# Redesigning a minibinder against an Enterobacterales fimbrial protein

The starting design is a 66-residue minibinder that lays its β-strands and loops against a largely β-stranded face of the target, a fimbrial protein from Enterobacterales. All structures and binding effects described here are computed from modelled interfaces, and none has been measured.

Target sequence: MWLRMKKPVALAVGVFLASTALAHAASTENYDISFSGQLDASPCHVDAPATIDLGEVMDSRIGAVSTSSKSPSSAVSWSVNFTDCPLDQQIQAVINGTAYQGNPVELVNQSTDNPAEGVGIAFWQRGQNILTPNKTPYTTIKAEDGTAMMLFTVGMVREDSSQAPKAGNVSTSGQLLITYL

Starting design: SDLERLLRLLKSFAGARRTVKPRPDQTIINFQTRNAALRVVIRKDGTARATALSRDEERVFTFKLN

Structure prediction before any mutation:
């Protein structure tokens, strides 16, 4: 003779209904750009985010760039802060990385997992002047009160103005090479 | 005054990421948005310097706190 339990079904239903609310989180991709400082003769303390998240950018919003281009609205700012410097210390910095041979103002996309194609990464001083990697320094700044700040903008750009990029992941790494004058 | 200009500028950094670094002889406050950064350095004698960088502008303010 079988006895039927009357009440355990209500708890099981509650658990199943709760699990469906978690099906759709917002899609966010982190595109890591790793930067390190190099200290020469006169040390400042350098403080900057180790990664820059470029976010999701529509491929229709990505344009080609030249040495005279300003940063696109899709670019993000990246600040580098110097503290505990000698007074009036002059500071220079260069972005180092693997430049795209077809247009060396941009770094190549180094993603290996579903990579975007036809897309590179470019850098600007405050969004005004492009900083050619391995070549063009940020304008020399001076730590007048023992502190200084550089503002970069970083953005995705087309490798070829005549070809739409293929959507996918974007990732690159490089170095910020700091010289104390 | 430069303090009044700084206070108006701080409104544009509402909701910004903020970092405070107390040092023995100065306090350093950084603000970061998607498009701009602001650093305020306050020394022990009450003198202060603020540097604001945006995509197209640099502004520097010097003032004394009472």

Binder strands 3 and 4 cover target Thr147, Met149 and Leu151. The loop after strand 2 hydrogen-bonds to target Ser74 and Ser77, while the loop after strand 4 reaches target Ser71 to Ala75 and Gln128. Binder Lys21, Arg23 and Arg49 form salt bridges with target Asp47, Asp84 and Glu144, respectively. Each step edits the current lead, meaning the best design so far, and edited residues always belong to the binder.

## Step 1. Arg55Leu/Asp56Pro

Loop residue Arg55 hydrogen-bonds to target Ser71, Gln128 and the backbone of Pro72 and Ala75, and rests against Ala75 and Thr153. Its neighbour Asp56 only grazes target Arg126 and Gln128. Predicted affinity is much lower, and the variant cannot be placed reliably. Leucine lacks arginine's side-chain hydrogen-bond donors and proline restricts the loop, so either edit could be responsible.

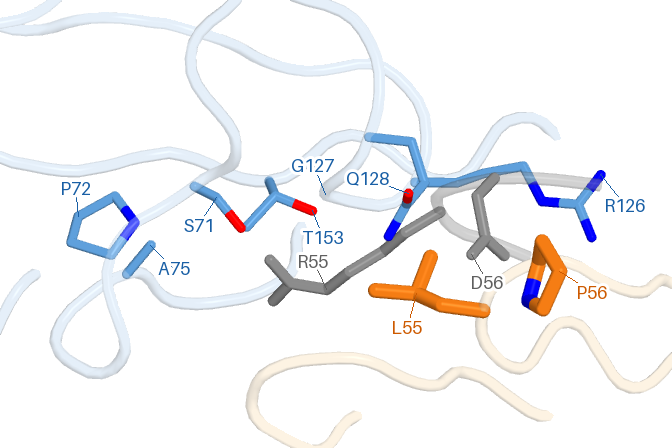
Arg55Leu/Asp56Pro near target Ser71, Pro72, Ala75 and Gln128, with old side chains gray, new ones orange and target residues blue. These views use one predicted model apiece and draw its polar contacts as dashes; the discussion ignores those that don't recur across predictions.

## Step 2. Leu53Tyr/Arg55Gly

Leu53, on strand 4, sits against target Arg126, Met149 and Leu151, and here changes alongside the hydrogen-bonding Arg55. Predicted affinity falls sharply, with no dependable binding mode. Glycine removes a whole side chain from the interface, while tyrosine may be too large for the leucine's site.

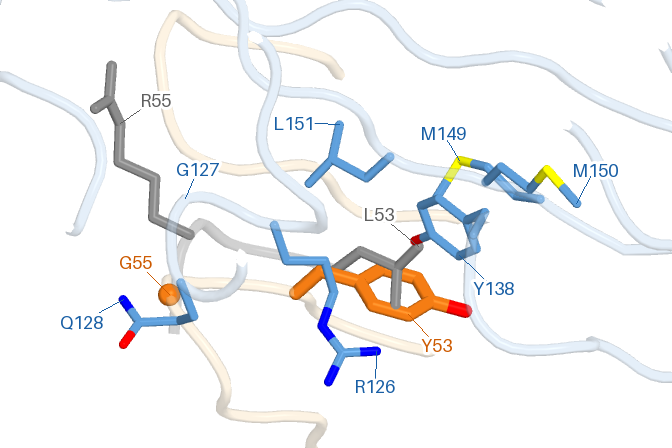
Leu53Tyr/Arg55Gly beside target Arg126, Gln128, Met149 and Leu151.

## Step 3. Arg23Leu/Arg49Trp

Arg23 on strand 1 pairs with target Asp84, and Arg49 on strand 4 with target Glu144. The variant has lower predicted affinity and an uncertain position. Neither replacement can form a salt bridge, which suggests that at least one of these charge pairs is useful.

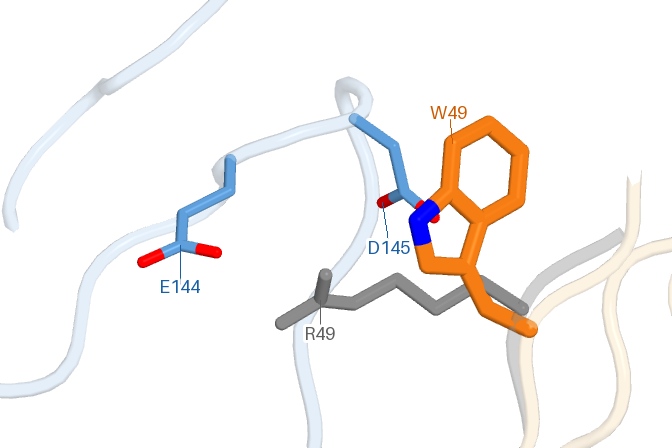
Arg49Trp, overlaid on the lead's pose, near target Glu144 and Asp145.

## Step 4. Leu53Glu/Arg55Ile

These edits replace the leucine on the target's Met149 and Leu151 patch and the arginine bonded to target Ser71. Predicted affinity is far lower, and no trustworthy complex emerges. Glutamate could in principle pair with target Arg126, but burying its charge is probably costly, and isoleucine cannot reproduce the arginine's side-chain bonds.

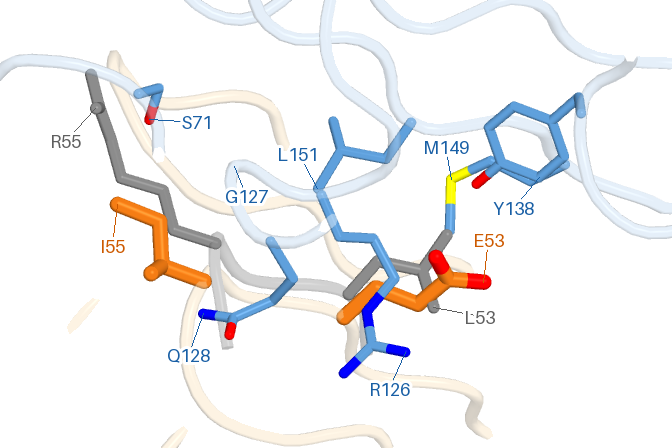
Leu53Glu/Arg55Ile with target Ser71, Arg126, Met149 and Leu151.

## Step 5. Leu53Lys/Glu58Gln

Leu53 leans on target Arg126, Met149 and Leu151, whereas Glu58 on strand 5 merely brushes Arg126. A large drop in predicted affinity follows, leaving the placement unresolved. Lysine is the likelier cause, since it brings positive charge to a nonpolar patch beside an arginine, although losing the glutamate may contribute.

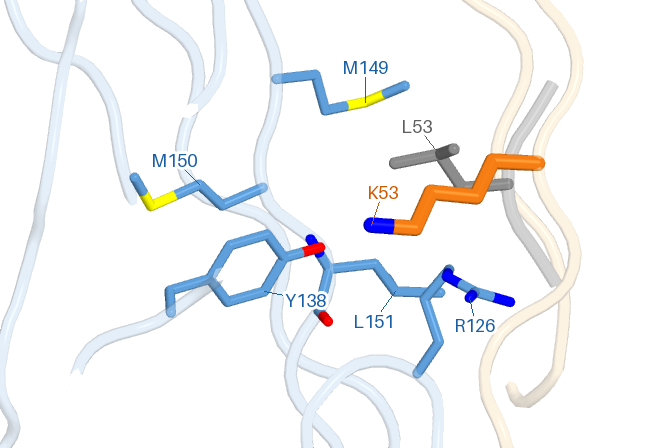
Leu53Lys, overlaid on the lead's pose, beside target Arg126, Met149 and Leu151.

## Step 6. Gln26Glu/Asp56Trp

Both original residues make light contacts, Gln26 on strand 2 with target Asp145 and Thr147, and Asp56 with target Arg126 and Gln128. Predicted affinity is lower, and the model settles on no clear arrangement. The new glutamate may repel Asp145, or tryptophan may crowd the loop while removing a negative charge near Arg126.

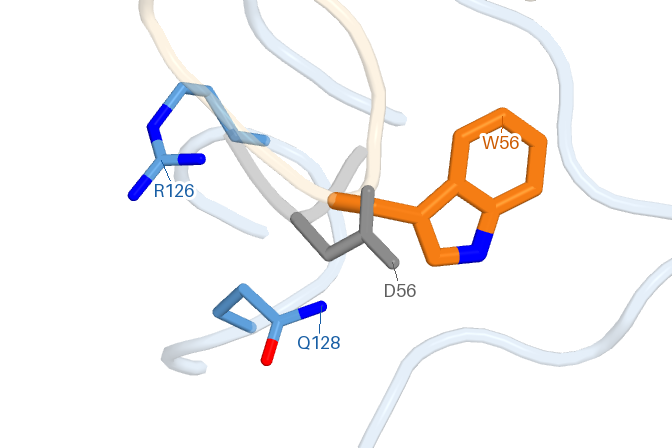
Asp56Trp next to target Arg126 and Gln128.

## Step 7. Arg34Glu/Leu53Phe

Loop residue Arg34 hydrogen-bonds to the backbone of target Ser74, lies against Val76 and bonds to Ser77 through its own backbone. Leu53 covers target Met149 and Leu151. Predicted affinity declines steeply, without a credible bound structure. Glutamate's side chain cannot donate to a backbone carbonyl and phenylalanine may fit poorly, but their effects cannot be separated.

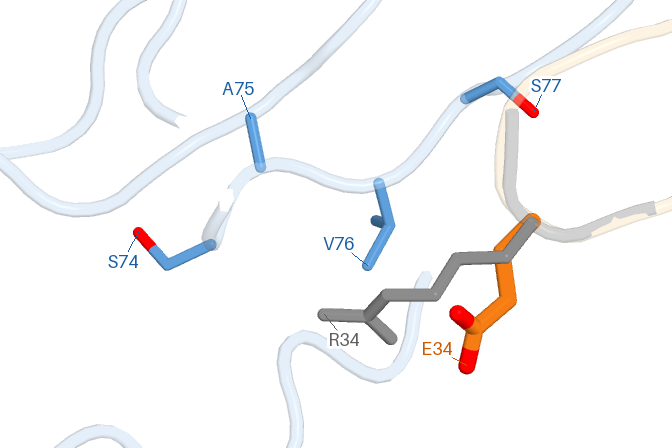
Arg34Glu, overlaid on the lead's pose, along target Ser74 to Ser77.

## Step 8. Lys21Asp

Lys21, on strand 1, forms a salt bridge with target Asp47. Reversing its charge leaves predicted affinity about the same, and the lead is retained. Asp21 makes no persistent target contact. The bridge therefore seems to contribute little, perhaps because water competes well for an exposed ion pair.

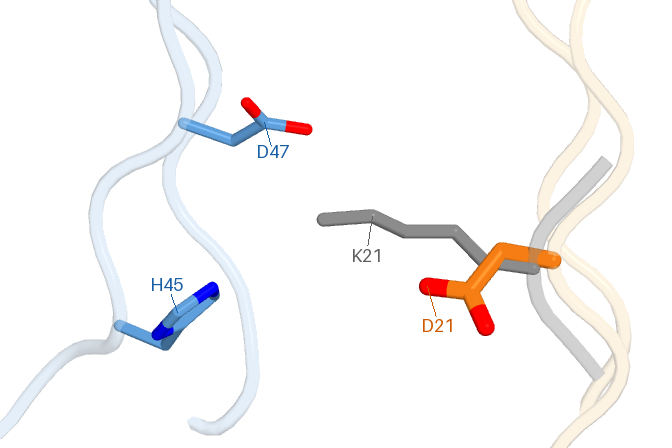
Lys21Asp near target His45 and Asp47.

## Step 9. Ser54Arg/Arg55His

Loop residue Ser54 lightly touches target Arg126 and Leu151, next to Arg55 and its bonds to target Ser71, Pro72 and Ala75. Predicted affinity is much lower, and the binding geometry is undetermined. Histidine may be too short to maintain those bonds. An arginine one position earlier does not appear to compensate, and might itself repel Arg126.

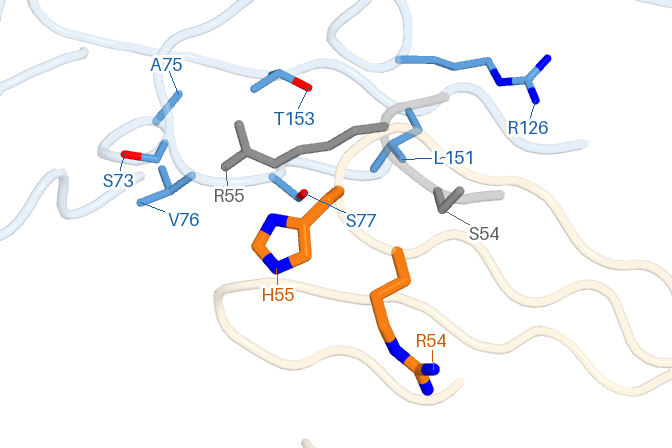
Ser54Arg/Arg55His among target Ser73, Ala75, Arg126 and Leu151.

## Step 10. Leu38Tyr/Leu53Ile

Leu38 on strand 3 has only marginal contact with target Met149, against which Leu53 sits firmly. The pair gives far lower predicted affinity and no convincing placement. Isoleucine is as large and nonpolar as leucine, so its different branching may matter, though Tyr38 could instead disturb the binder's fold.

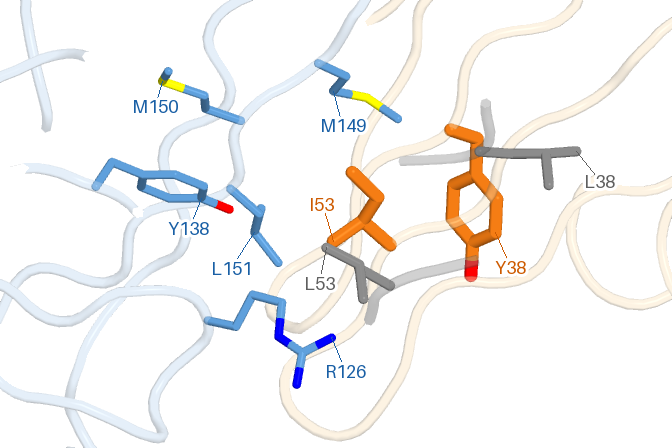
Leu38Tyr/Leu53Ile near target Arg126, Met149 and Leu151.

## Step 11. Leu53Trp

Here Leu53, with its contacts to target Arg126, Met149 and Leu151, changes alone. Predicted affinity drops heavily, and the variant finds no reliable orientation. This loss belongs to position 53 itself. Taken with the paired edits there, it suggests a site that needs leucine's particular size and shape as well as a nonpolar surface.

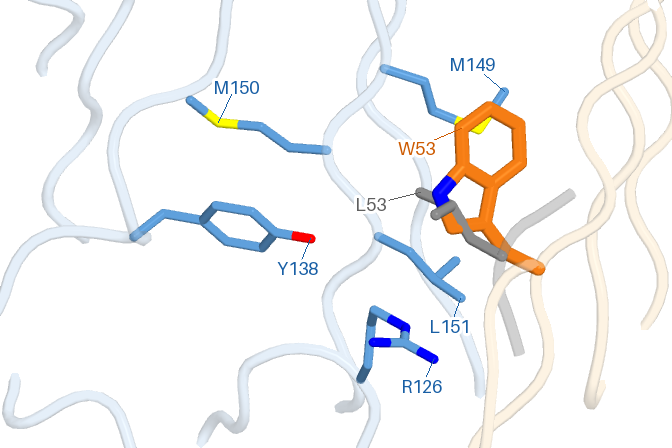
Leu53Trp against target Arg126, Met149 and Leu151.

## Step 12. Asn35Asp/Arg43Lys

Loop residue Asn35 skims target Ala75, Ser77 and Leu151, and Arg43 on strand 3 skims target Asp145. Predicted affinity is higher, and this variant becomes the current lead. Asp35 keeps the same slight contacts, and Lys43 has no lasting partner in this model. Binder Arg39 gains a hydrogen bond and packing with target Asn81 while leaving Ala148. The edited residues' own contacts do not explain the gain.

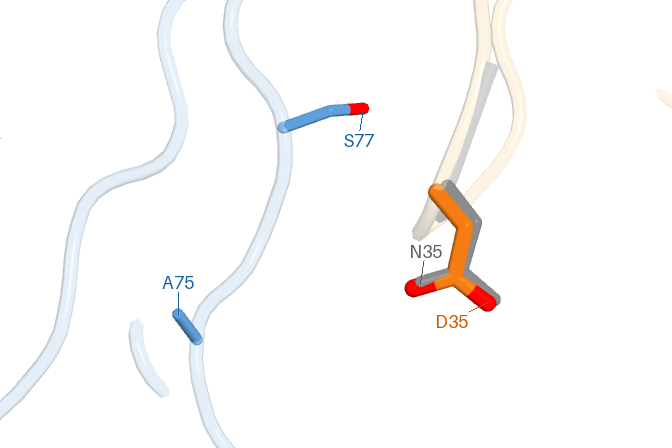
Asn35Asp beside target Ala75 and Ser77.

## Step 13. Asn30Phe

Asn30, on strand 2, only just reaches target Asn81. With phenylalanine there, predicted affinity is much higher, and the edit is carried forward. The ring lies against target Asn81 and Thr83, probably filling space that asparagine left open. Even polar residues like these offer surface for packing.

Nearby, binder Gln26 gains a bond to the backbone of target Asp145, Ile28 packs against Thr147 and Gln32 against Ser79. These changes accompany the loss of Gln32's bonds to Ser77 and Ser79 and of Arg39's bond to Asn81.

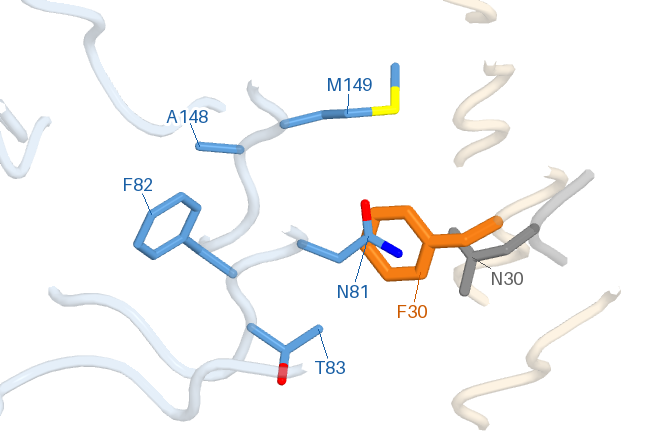
Asn30Phe with target Asn81, Phe82 and Thr83.

## Step 14. Asp35Phe/Glu58Tyr

In the current lead, Asp35 grazes target Ser77 and Leu151, and Glu58 grazes target Arg126. Predicted affinity is lower, so neither edit is kept. Both rings make only glancing contact, Phe35 with target Ser73, Ala75 and Ser77, and Tyr58 with Arg126. Binder Arg55 gains a bond to the backbone of Ser71 but loses its hold on Ala75 and Thr153. The rings seem to bury little while unsettling that arginine.

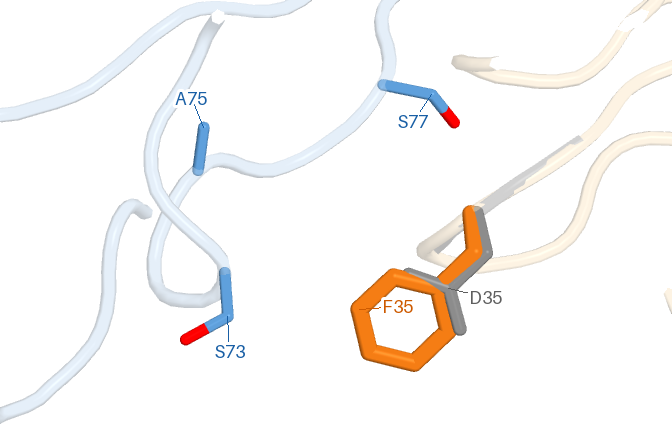
Asp35Phe near target Ser73, Ala75 and Ser77.

## Step 15. Arg23His/Ile28Val

Arg23 bridges to target Asp84, and Ile28 on strand 2 rests on target Thr147. The result is lower predicted affinity, and the lead stands. His23 scarcely reaches Asp84, while Val28 keeps the Thr147 contact. Loss of the salt bridge is the likelier explanation, consistent with step 3, although valine's smaller surface may also count.

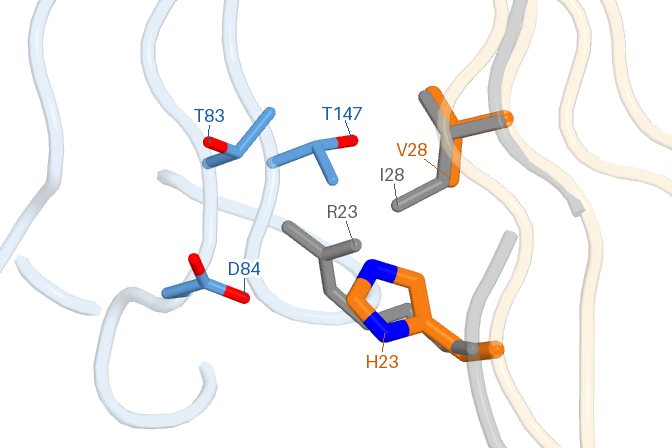
Arg23His/Ile28Val with target Thr83, Asp84 and Thr147.

## Step 16. Arg18Val/Arg39Met

Arg18 on strand 1 has no regular target contact. Arg39 on strand 3 hydrogen-bonds to target Thr147 and lies across Thr147 and Met149. Predicted affinity rises, and both edits enter the current lead.

Val18 also stays clear of the target, while Met39 gives up the hydrogen bonds and covers Thr147, Ala148 and Met149. Binder Arg49 adds bonds to target Glu144 and Asp145, and Leu53 reaches Met150, although Val41 loses its packing against Asp145. Methionine plausibly suits this mostly nonpolar surface by covering it without burying a charge, but a contribution from Val18 cannot be excluded.

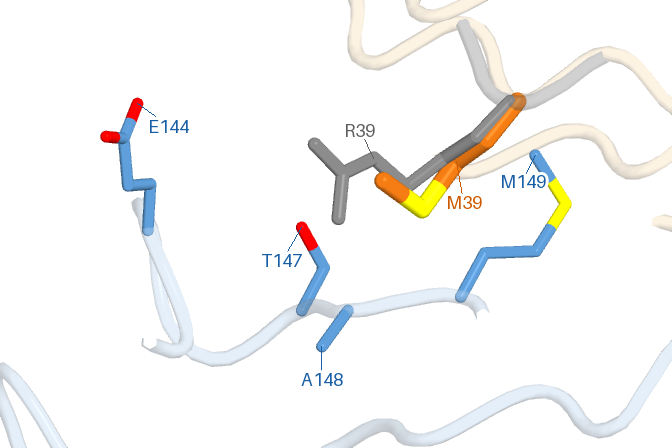
Arg39Met over target Thr147, Ala148 and Met149.

## Step 17. Phe30Met/Val41Tyr

Phe30 covers target Asn81 and Thr83, and Val41 on strand 3 lightly touches target Asp145 and Thr147. Predicted affinity is far lower, and the edits are discarded. Met30 retains Asn81 but loses Thr83. Tyr41 presses against Asp145 and Thr147, while binder Gln26 and Lys43 lose their bonds to Asp145. Both the missing ring at position 30 and crowding by tyrosine may contribute.

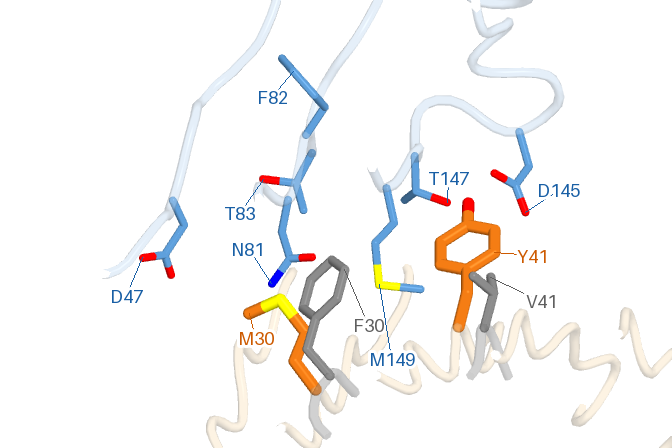
Phe30Met/Val41Tyr among target Asn81, Thr83, Asp145 and Thr147.

## The resulting design and what the target favors

The best design is that of step 16, carrying Arg18Val/Asn30Phe/Asn35Asp/Arg39Met/Arg43Lys. Its predicted affinity is much higher than that of the starting design, and its interface is modelled with confidence.

Final design: SDLERLLRLLKSFAGARVTVKPRPDQTIIFFQTRDAALMVVIKKDGTARATALSRDEERVFTFKLN

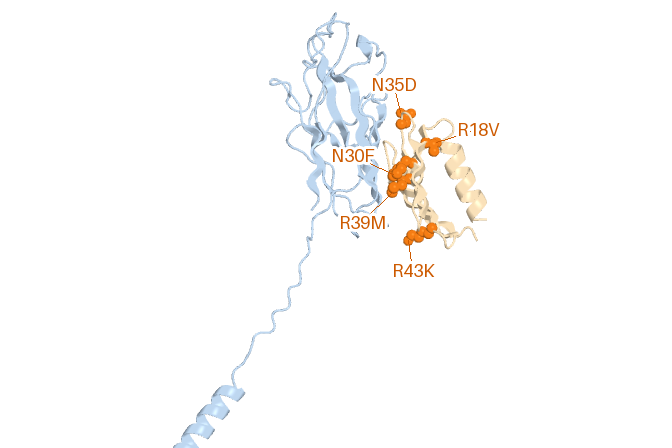
The final complex, with the target pale blue, the binder pale orange and the side chains that differ from the start as orange spheres.

The predictions favor close-fitting nonpolar side chains at three binder positions: leucine at 53 against target Met149 and Leu151, phenylalanine at 30 over Asn81 and Thr83, and probably methionine at 39 across Thr147 to Met149. Positions 30 and 53 have the firmest evidence, since each was edited alone.

Around them, the predictions favor long, positively charged hydrogen-bond donors, although these were only ever changed in pairs of edits. Binder Arg55 holds the target's Ser71 to Ala75 loop, Arg34 reaches Ser74, Arg23 pairs with Asp84, and Arg49 and Lys43 meet the acidic patch of Glu144 and Asp145. The salt bridge from binder Lys21 appears dispensable.

The changes to avoid, on these predictions, are replacing Leu53 or Arg55, removing the positive charges that face target Asp84 and Glu144, and adding bulky rings at lightly touching binder positions such as 35, 38, 41, 56 and 58.